The target in this design run was YmaF, a protein from Sporomusaceae, or possibly one domain of it. The binding site lay mostly on beta strands, with some neighbouring loops, and offered a mix of hydrophobic side chains, acidic groups and accessible backbone. The binder was a nanobody.

Target sequence: MSEEQERKPGHEDNEGRRGVHVHGYNTLTEVADEHQHVIMGVSAPARLAEGSHIHRVRGRTSFHVDHWHWYDVLSGPAVAMPGGQHIHYFAGETSFDDNHTHDYSGVLGLSPDVMDDDCDDDKYYMMKPKYPKRD

Starting nanobody: QVQLQESGGGLVQPGGSLRLSCAASGDKVKIFIMGWYRQSPGKQRELVATILITGRAIHVYSVKGRFTISRENAKNAWYLQMNSLKPEDTGVYYCHALGGGSQESWGQGTQVTVSS

The two are predicted to dock like this:
Amino acid sequence: MSEEQERKPGHEDNEGRRGVHVHGYNTLTEVADEHQHVIMGVSAPARLAEGSHIHRVRGRTSFHVDHWHWYDVLSGPAVAMPGGQHIHYFAGETSFDDNHTHDYSGVLGLSPDVMDDDCDDDKYYMMKPKYPKRD
Amino acid sequence: QVQLQESGGGLVQPGGSLRLSCAASGDKVKIFIMGWYRQSPGKQRELVATILITGRAIHVYSVKGRFTISRENAKNAWYLQMNSLKPEDTGVYYCHALGGGSQESWGQGTQVTVSS
Repeated sequence: MSEEQERKPGHEDNEGRRGVHVHGYNTLTEVADEHQHVIMGVSAPARLAEGSHIHRVRGRTSFHVDHWHWYDVLSGPAVAMPGGQHIHYFAGETSFDDNHTHDYSGVLGLSPDVMDDDCDDDKYYMMKPKYPKRD
Repeated sequence: QVQLQESGGGLVQPGGSLRLSCAASGDKVKIFIMGWYRQSPGKQRELVATILITGRAIHVYSVKGRFTISRENAKNAWYLQMNSLKPEDTGVYYCHALGGGSQESWGQGTQVTVSS
């Protein structure tokens, strides 16, 4: 039991402090059924995975041609960028609505690797998405 | 699974050009994000360029204006045109693919050496 030392905030908990950061995103779906949608928003807070961290990316596409689609995907791991910042990639297929889907891919924009403090209790709900039922 | 094979590396003088190619094969070969990374000796693998499913290209600042990523969807292939090469561009270049659900695949790498 030589490791009774608890991890201190800011030194060994940088991954935990990263756990409260988010990324913005804005991308277009591939064209399907002669149209496309915008996928834009803010990711869920980080969570540890794949030797790094990832984010959930979920929401509704833009409303276009009298419908929208749901999307819900986990990002890939952090991709390091200059200045102690990082991005993530995400890709997937939307929900099936109006007899089609769209494929999409995008980038979670720059966010710092280290955060001082970002206390937010909403992260629990952001990690358990549900698609609405459809016909 | 998707298998990736790079080609087109080699030895070139500063100011020269090379064109790297990546071909994907295997089951469920729809690729949503295609990319190139590089690794210099003793350094971490770093992003060079990415191209999204819509064709939007993203290049890191150090290669912007000199390198161009492009894709051929019908062949599940993508390319990196490298112009005005510098000794700092020396390294092993890896192609990278992201499928639906963010599943990654990597090539084995092709050596690029820029030396006089």

Residues are numbered sequentially along each chain, rather than by an antibody scheme. All structures and binding changes here were computed, and none was measured in the lab.

At the start, the nanobody's CDR1 placed K30 in salt bridges with target E30 and D103, F32 against target A91, G92 and D103, and I33 against target Y89 and S105. CDR2 touched the target from L28 and E30 across to Y89 and Y104 through G106, while CDR3 reached target L74, Y89 and A91. Each variant was built on the baseline, meaning the best design up to that point, and compared with it.

For the I53L variant, the predicted binding affinity improved. In CDR2, isoleucine had packed against target E30, Y104 and S105, with a backbone hydrogen bond to S105. Leucine kept all of this and also reached target D103. Elsewhere, binder S102 gained a hydrogen bond to the backbone of target A91, and binder K30 stopped packing against D103. Leucine branches farther from the backbone than isoleucine, which may have suited this surface better. I53L joined the baseline.

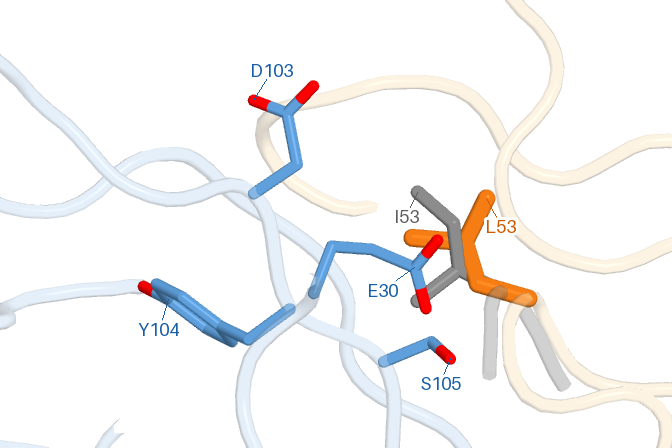
I53L beside target E30, D103, Y104 and S105, with the old side chain in gray, the new one in orange and target residues in blue. Each close-up shows one of several predicted models, with close polar atoms joined by dashes; only those that persist from model to model count as bonds in the text.

When G99N was made in this binder, predicted binding went down sharply. The CDR3 glycine had only grazed target A91, and asparagine found no lasting contact. Binder I33 picked up packing on A91, but S102 lost its hold on target L74, S75 and A91. Glycine can adopt backbone angles that other residues find difficult, so the change may have reshaped the loop. It was dropped.

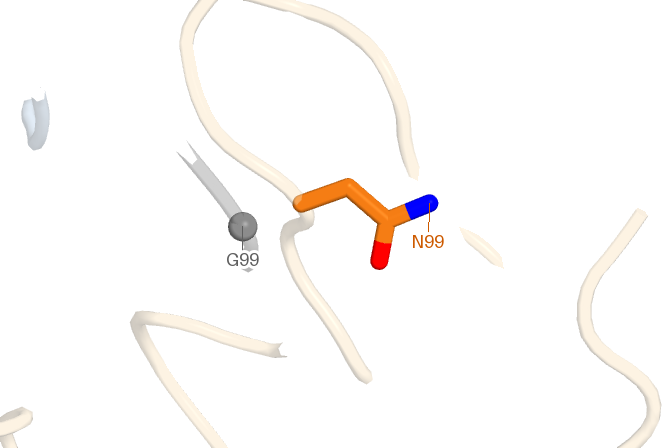
G99N, with no target residue near enough to be drawn.

Next came F32T+T50S, and modelled binding worsened greatly. Binder F32 had covered target A91, G92 and D103, while T50 in CDR2 had packed against target Y89 and hydrogen-bonded to it. The variant could not be placed reliably on the target, so its contacts were unknown. This pair alone could not show which change was responsible, and neither was kept.

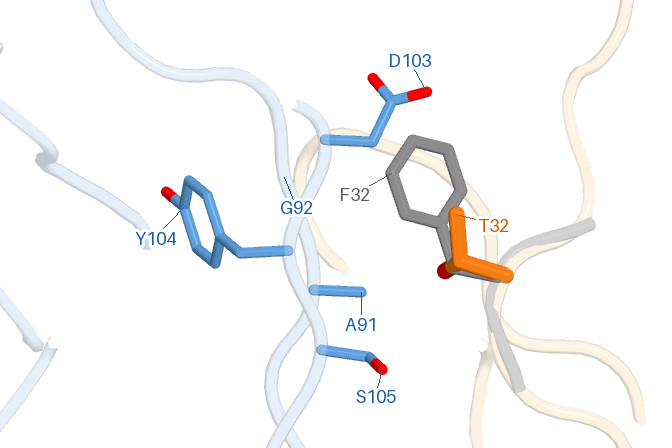
F32T, shown with target A91, G92, D103, Y104 and S105.

With L53N+I58W, the expected affinity decreased steeply, and the nanobody settled into a different pose. Binder N53 merely brushed target A91, having lost leucine's packing and the backbone hydrogen bond to S105. Position 58, also in CDR2, went from light contact with target Y89 and V107 to packing on V79 and A80. Either the small polar asparagine or the bulky tryptophan could have driven the shift. The baseline stayed as it was.

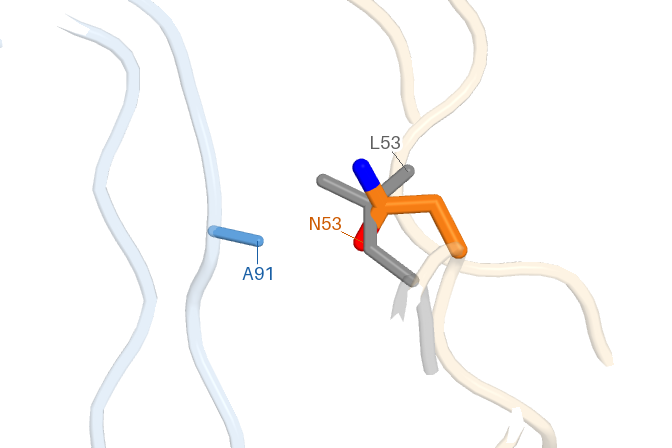
L53N near target A91, with the old binder laid onto the new pose.

When F32Q was applied, computed binding fell a long way, and no dependable pose emerged. Phenylalanine had lain over target A91 and G92, whose tiny side chains leave room for a flat ring to approach the strand. A flexible, polar glutamine probably could not cover that patch in the same way. F32 stayed.

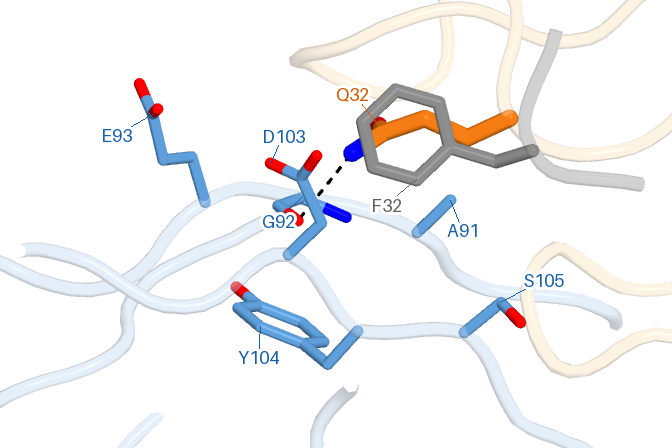
F32Q, shown with target A91, G92, E93, D103, Y104 and S105.

For the T50S variant, the modelled affinity improved. Serine packed against target Y89 and hydrogen-bonded to it, just as threonine had, so the contacts did not explain the gain. Losing a methyl group while keeping the hydroxyl may have eased the fit. T50S was carried forward, and its result pointed to F32T as the likely problem in the earlier pair.

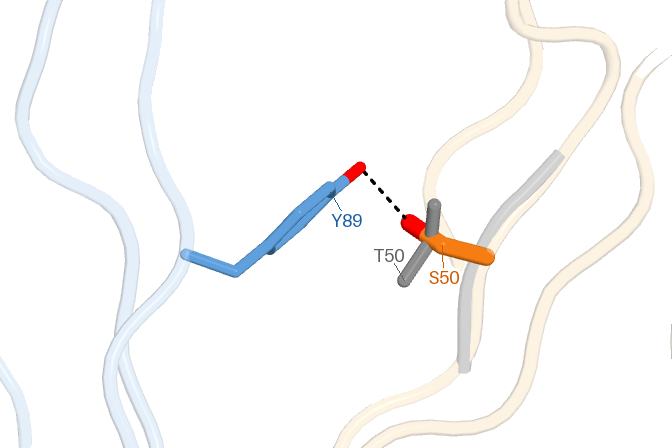
T50S beside target Y89, with the old binder laid onto the new pose.

Making G99L in this binder sent predicted binding far down. Leucine traded glycine's faint touch on target A91 for no stable contact at all. Binder K30 regained packing on target D103, but S102 again let go of target L74, S75 and A91. A polar and a hydrophobic replacement had now done the same damage, suggesting that the loop needed glycine's small size or flexibility. G99 remained.

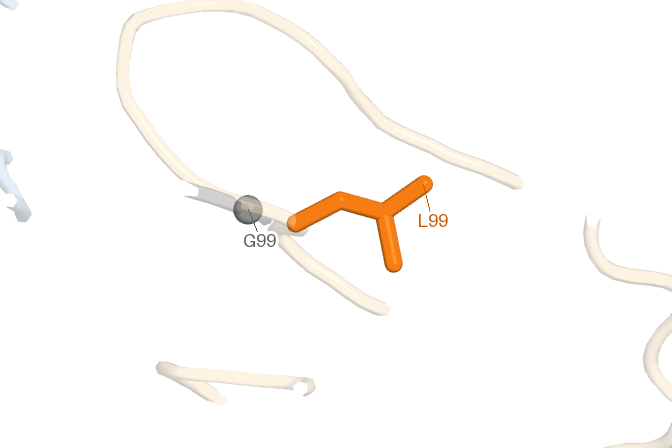
G99L, with no target residue within drawing range.

Then came L98P, and computed binding worsened drastically. This CDR3 leucine had packed against target Y89 and F90, whereas the proline variant had no trustworthy pose. Proline restricts the backbone and lacks an amide hydrogen, so it may have distorted the base of the loop. The change was discarded.

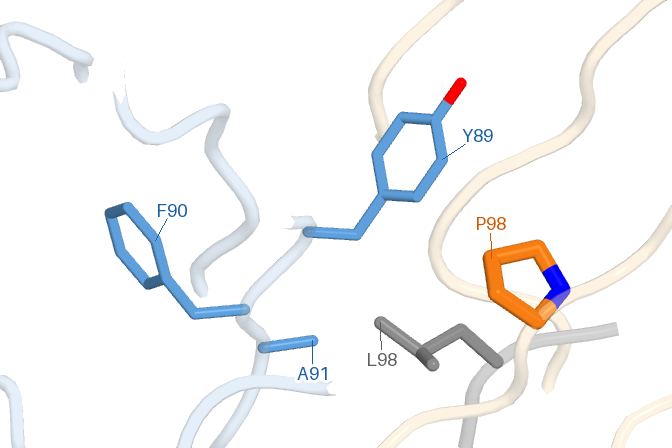
L98P, shown with target Y89, F90 and A91.

With L98V+G100K, the expected affinity increased. Binder V98 only skimmed target Y89 and A91, in place of leucine's fuller packing. Farther along CDR3, G100 had scarcely reached target A91 and G92, but lysine packed against target E93 and formed a salt bridge with it. Binder K30 also gained a salt bridge to target E30 relative to the baseline, and L52 packed on target S105. A positive charge was a plausible match for this acidic edge, though neither change could be credited alone. Both entered the baseline.

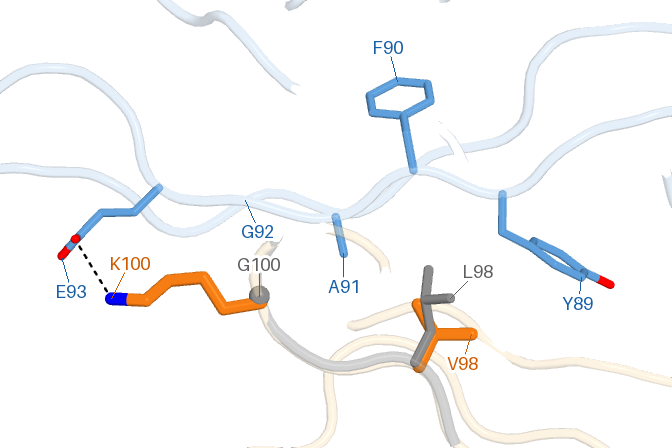
L98V+G100K alongside target Y89, F90, A91, G92 and E93.

When K100H was applied, predicted binding stayed about flat. Histidine gave up the packing and salt bridge with target E93 and rested against target G92 instead. The salt bridge therefore seemed dispensable, at least when another contact took its place. The baseline kept lysine.

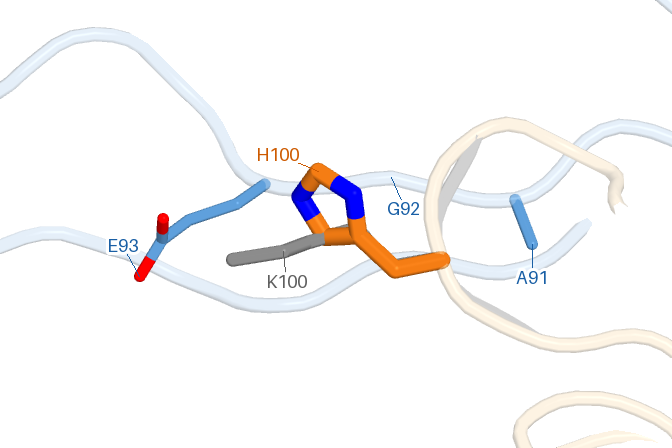
K100H near target A91, G92 and E93.

For the K30N variant, the computed affinity declined. Lysine had bridged to target E30 and D103, while the shorter, neutral asparagine held no consistent contact. Binder L53 also lost its packing on D103, although L52 gained some on target V107. Charge and reach probably both mattered between these acidic side chains, and K30 was retained.

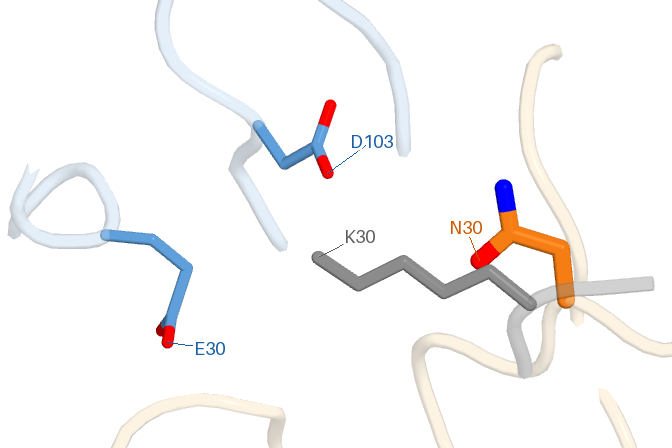
K30N, shown with target E30 and D103.

When S50V+L53W was made, modelled binding went down heavily, leaving no reliable pose. Valine removed the binder hydroxyl that had bonded to target Y89. Tryptophan put a much larger group where leucine had fitted against target E30 and D103 through S105. A lost hydrogen bond, crowding or both could have been responsible. Neither change was adopted.

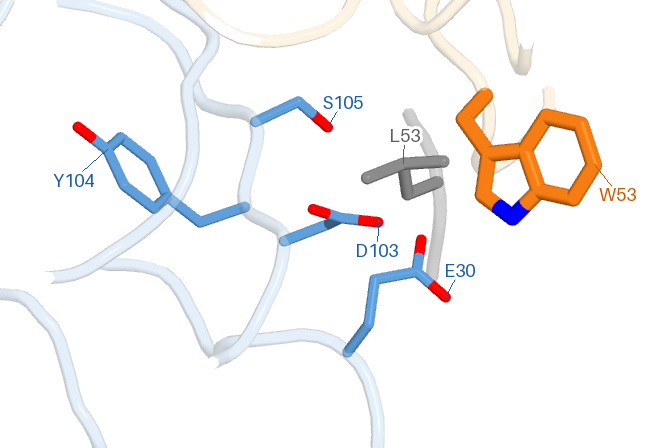
L53W, shown with target E30, D103, Y104 and S105.

R56Q followed, and predicted binding held roughly level. This CDR2 arginine had only a glancing contact with target N26, and glutamine had no persistent one. The charge apparently contributed little at this edge of the interface, and the baseline was unchanged.

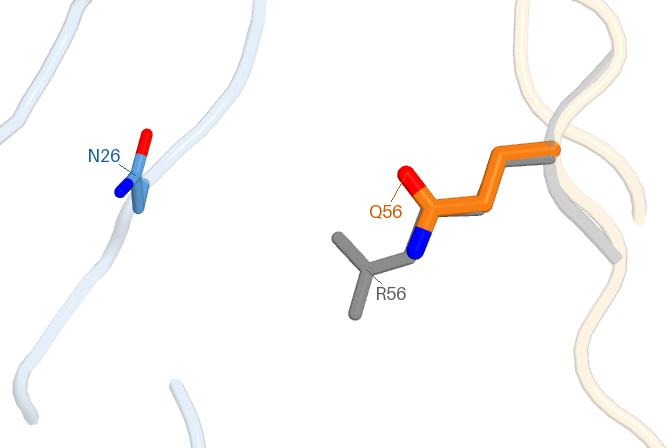
R56Q near target N26.

With F32P, the expected affinity decreased sharply. Proline still packed on target A91 but no longer covered G92 or D103. Binder K100 formed a new salt bridge to D103, which evidently did not compensate. Together with the threonine and glutamine variants, this suggested that the position needed phenylalanine's broad surface. F32 was kept.

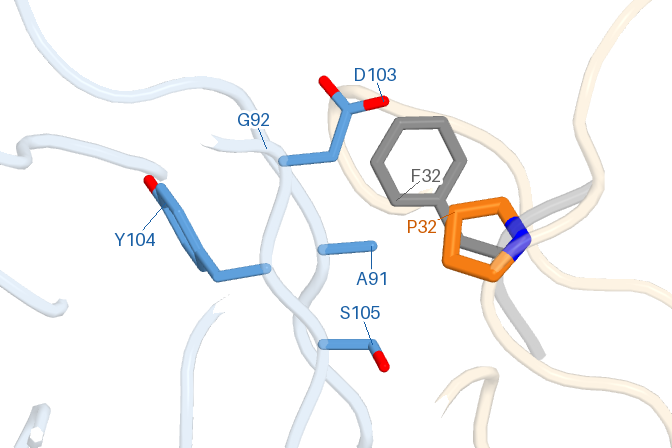
F32P, shown with target A91, G92, D103, Y104 and S105.

When R56P was applied, computed binding stayed about the same. Like glutamine, proline lost the marginal contact with target N26 and made no steady replacement. Tolerance of such different residues suggested that little depended on this side chain. The baseline kept arginine.

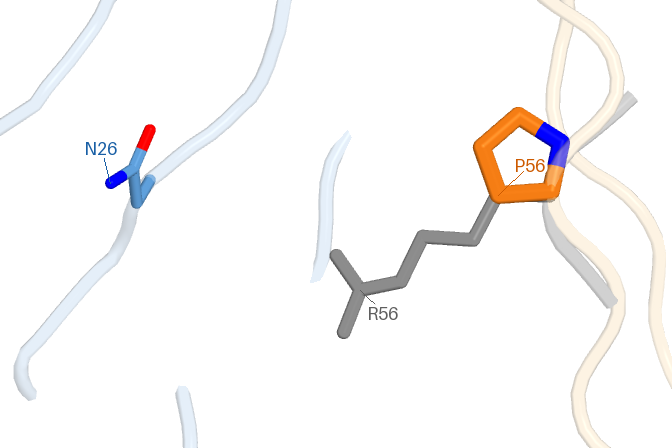
R56P near target N26.

The best design overall was T50S+I53L+L98V+G100K. It was predicted to bind far better than the starting nanobody, with a confidently modelled interface.

Final nanobody: QVQLQESGGGLVQPGGSLRLSCAASGDKVKIFIMGWYRQSPGKQRELVASILLTGRAIHVYSVKGRFTISRENAKNAWYLQMNSLKPEDTGVYYCHAVGKGSQESWGQGTQVTVSS

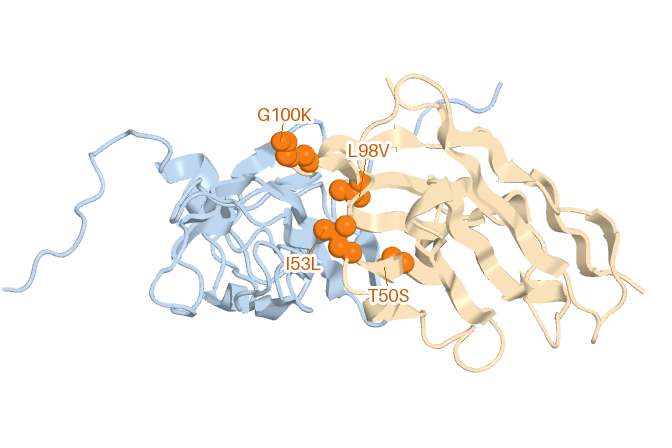
The final complex, with the target in pale blue, the binder in pale orange and side chains that differ from the start as orange spheres.

Against this target, the predictions favored a binder anchored by phenylalanine at 32 over target A91 and G92, and lysine at 30 between target E30 and D103. In CDR2, they favored a small hydroxyl side chain at 50 facing target Y89, and leucine at 53 against target D103 through S105. In CDR3, they favored glycine at 99, probably because it let binder G101 and S102 hydrogen-bond to the target backbone at A91 and L74. Valine at 98 did well alongside lysine or histidine at 100, and position 56 was permissive. The final model also placed framework residues Y37 and L47 on target V79, and R45, V92 and W106 on the target loop from Y131 to R134, though none of these was varied.

The predictions argued against replacing the ring at binder position 32 with a polar residue or proline, removing the charge at 30, putting proline at 98 or adding a side chain at 99. Asparagine or tryptophan at 53, valine at 50 and tryptophan at 58 also deserve caution, though each was tested only as part of a pair.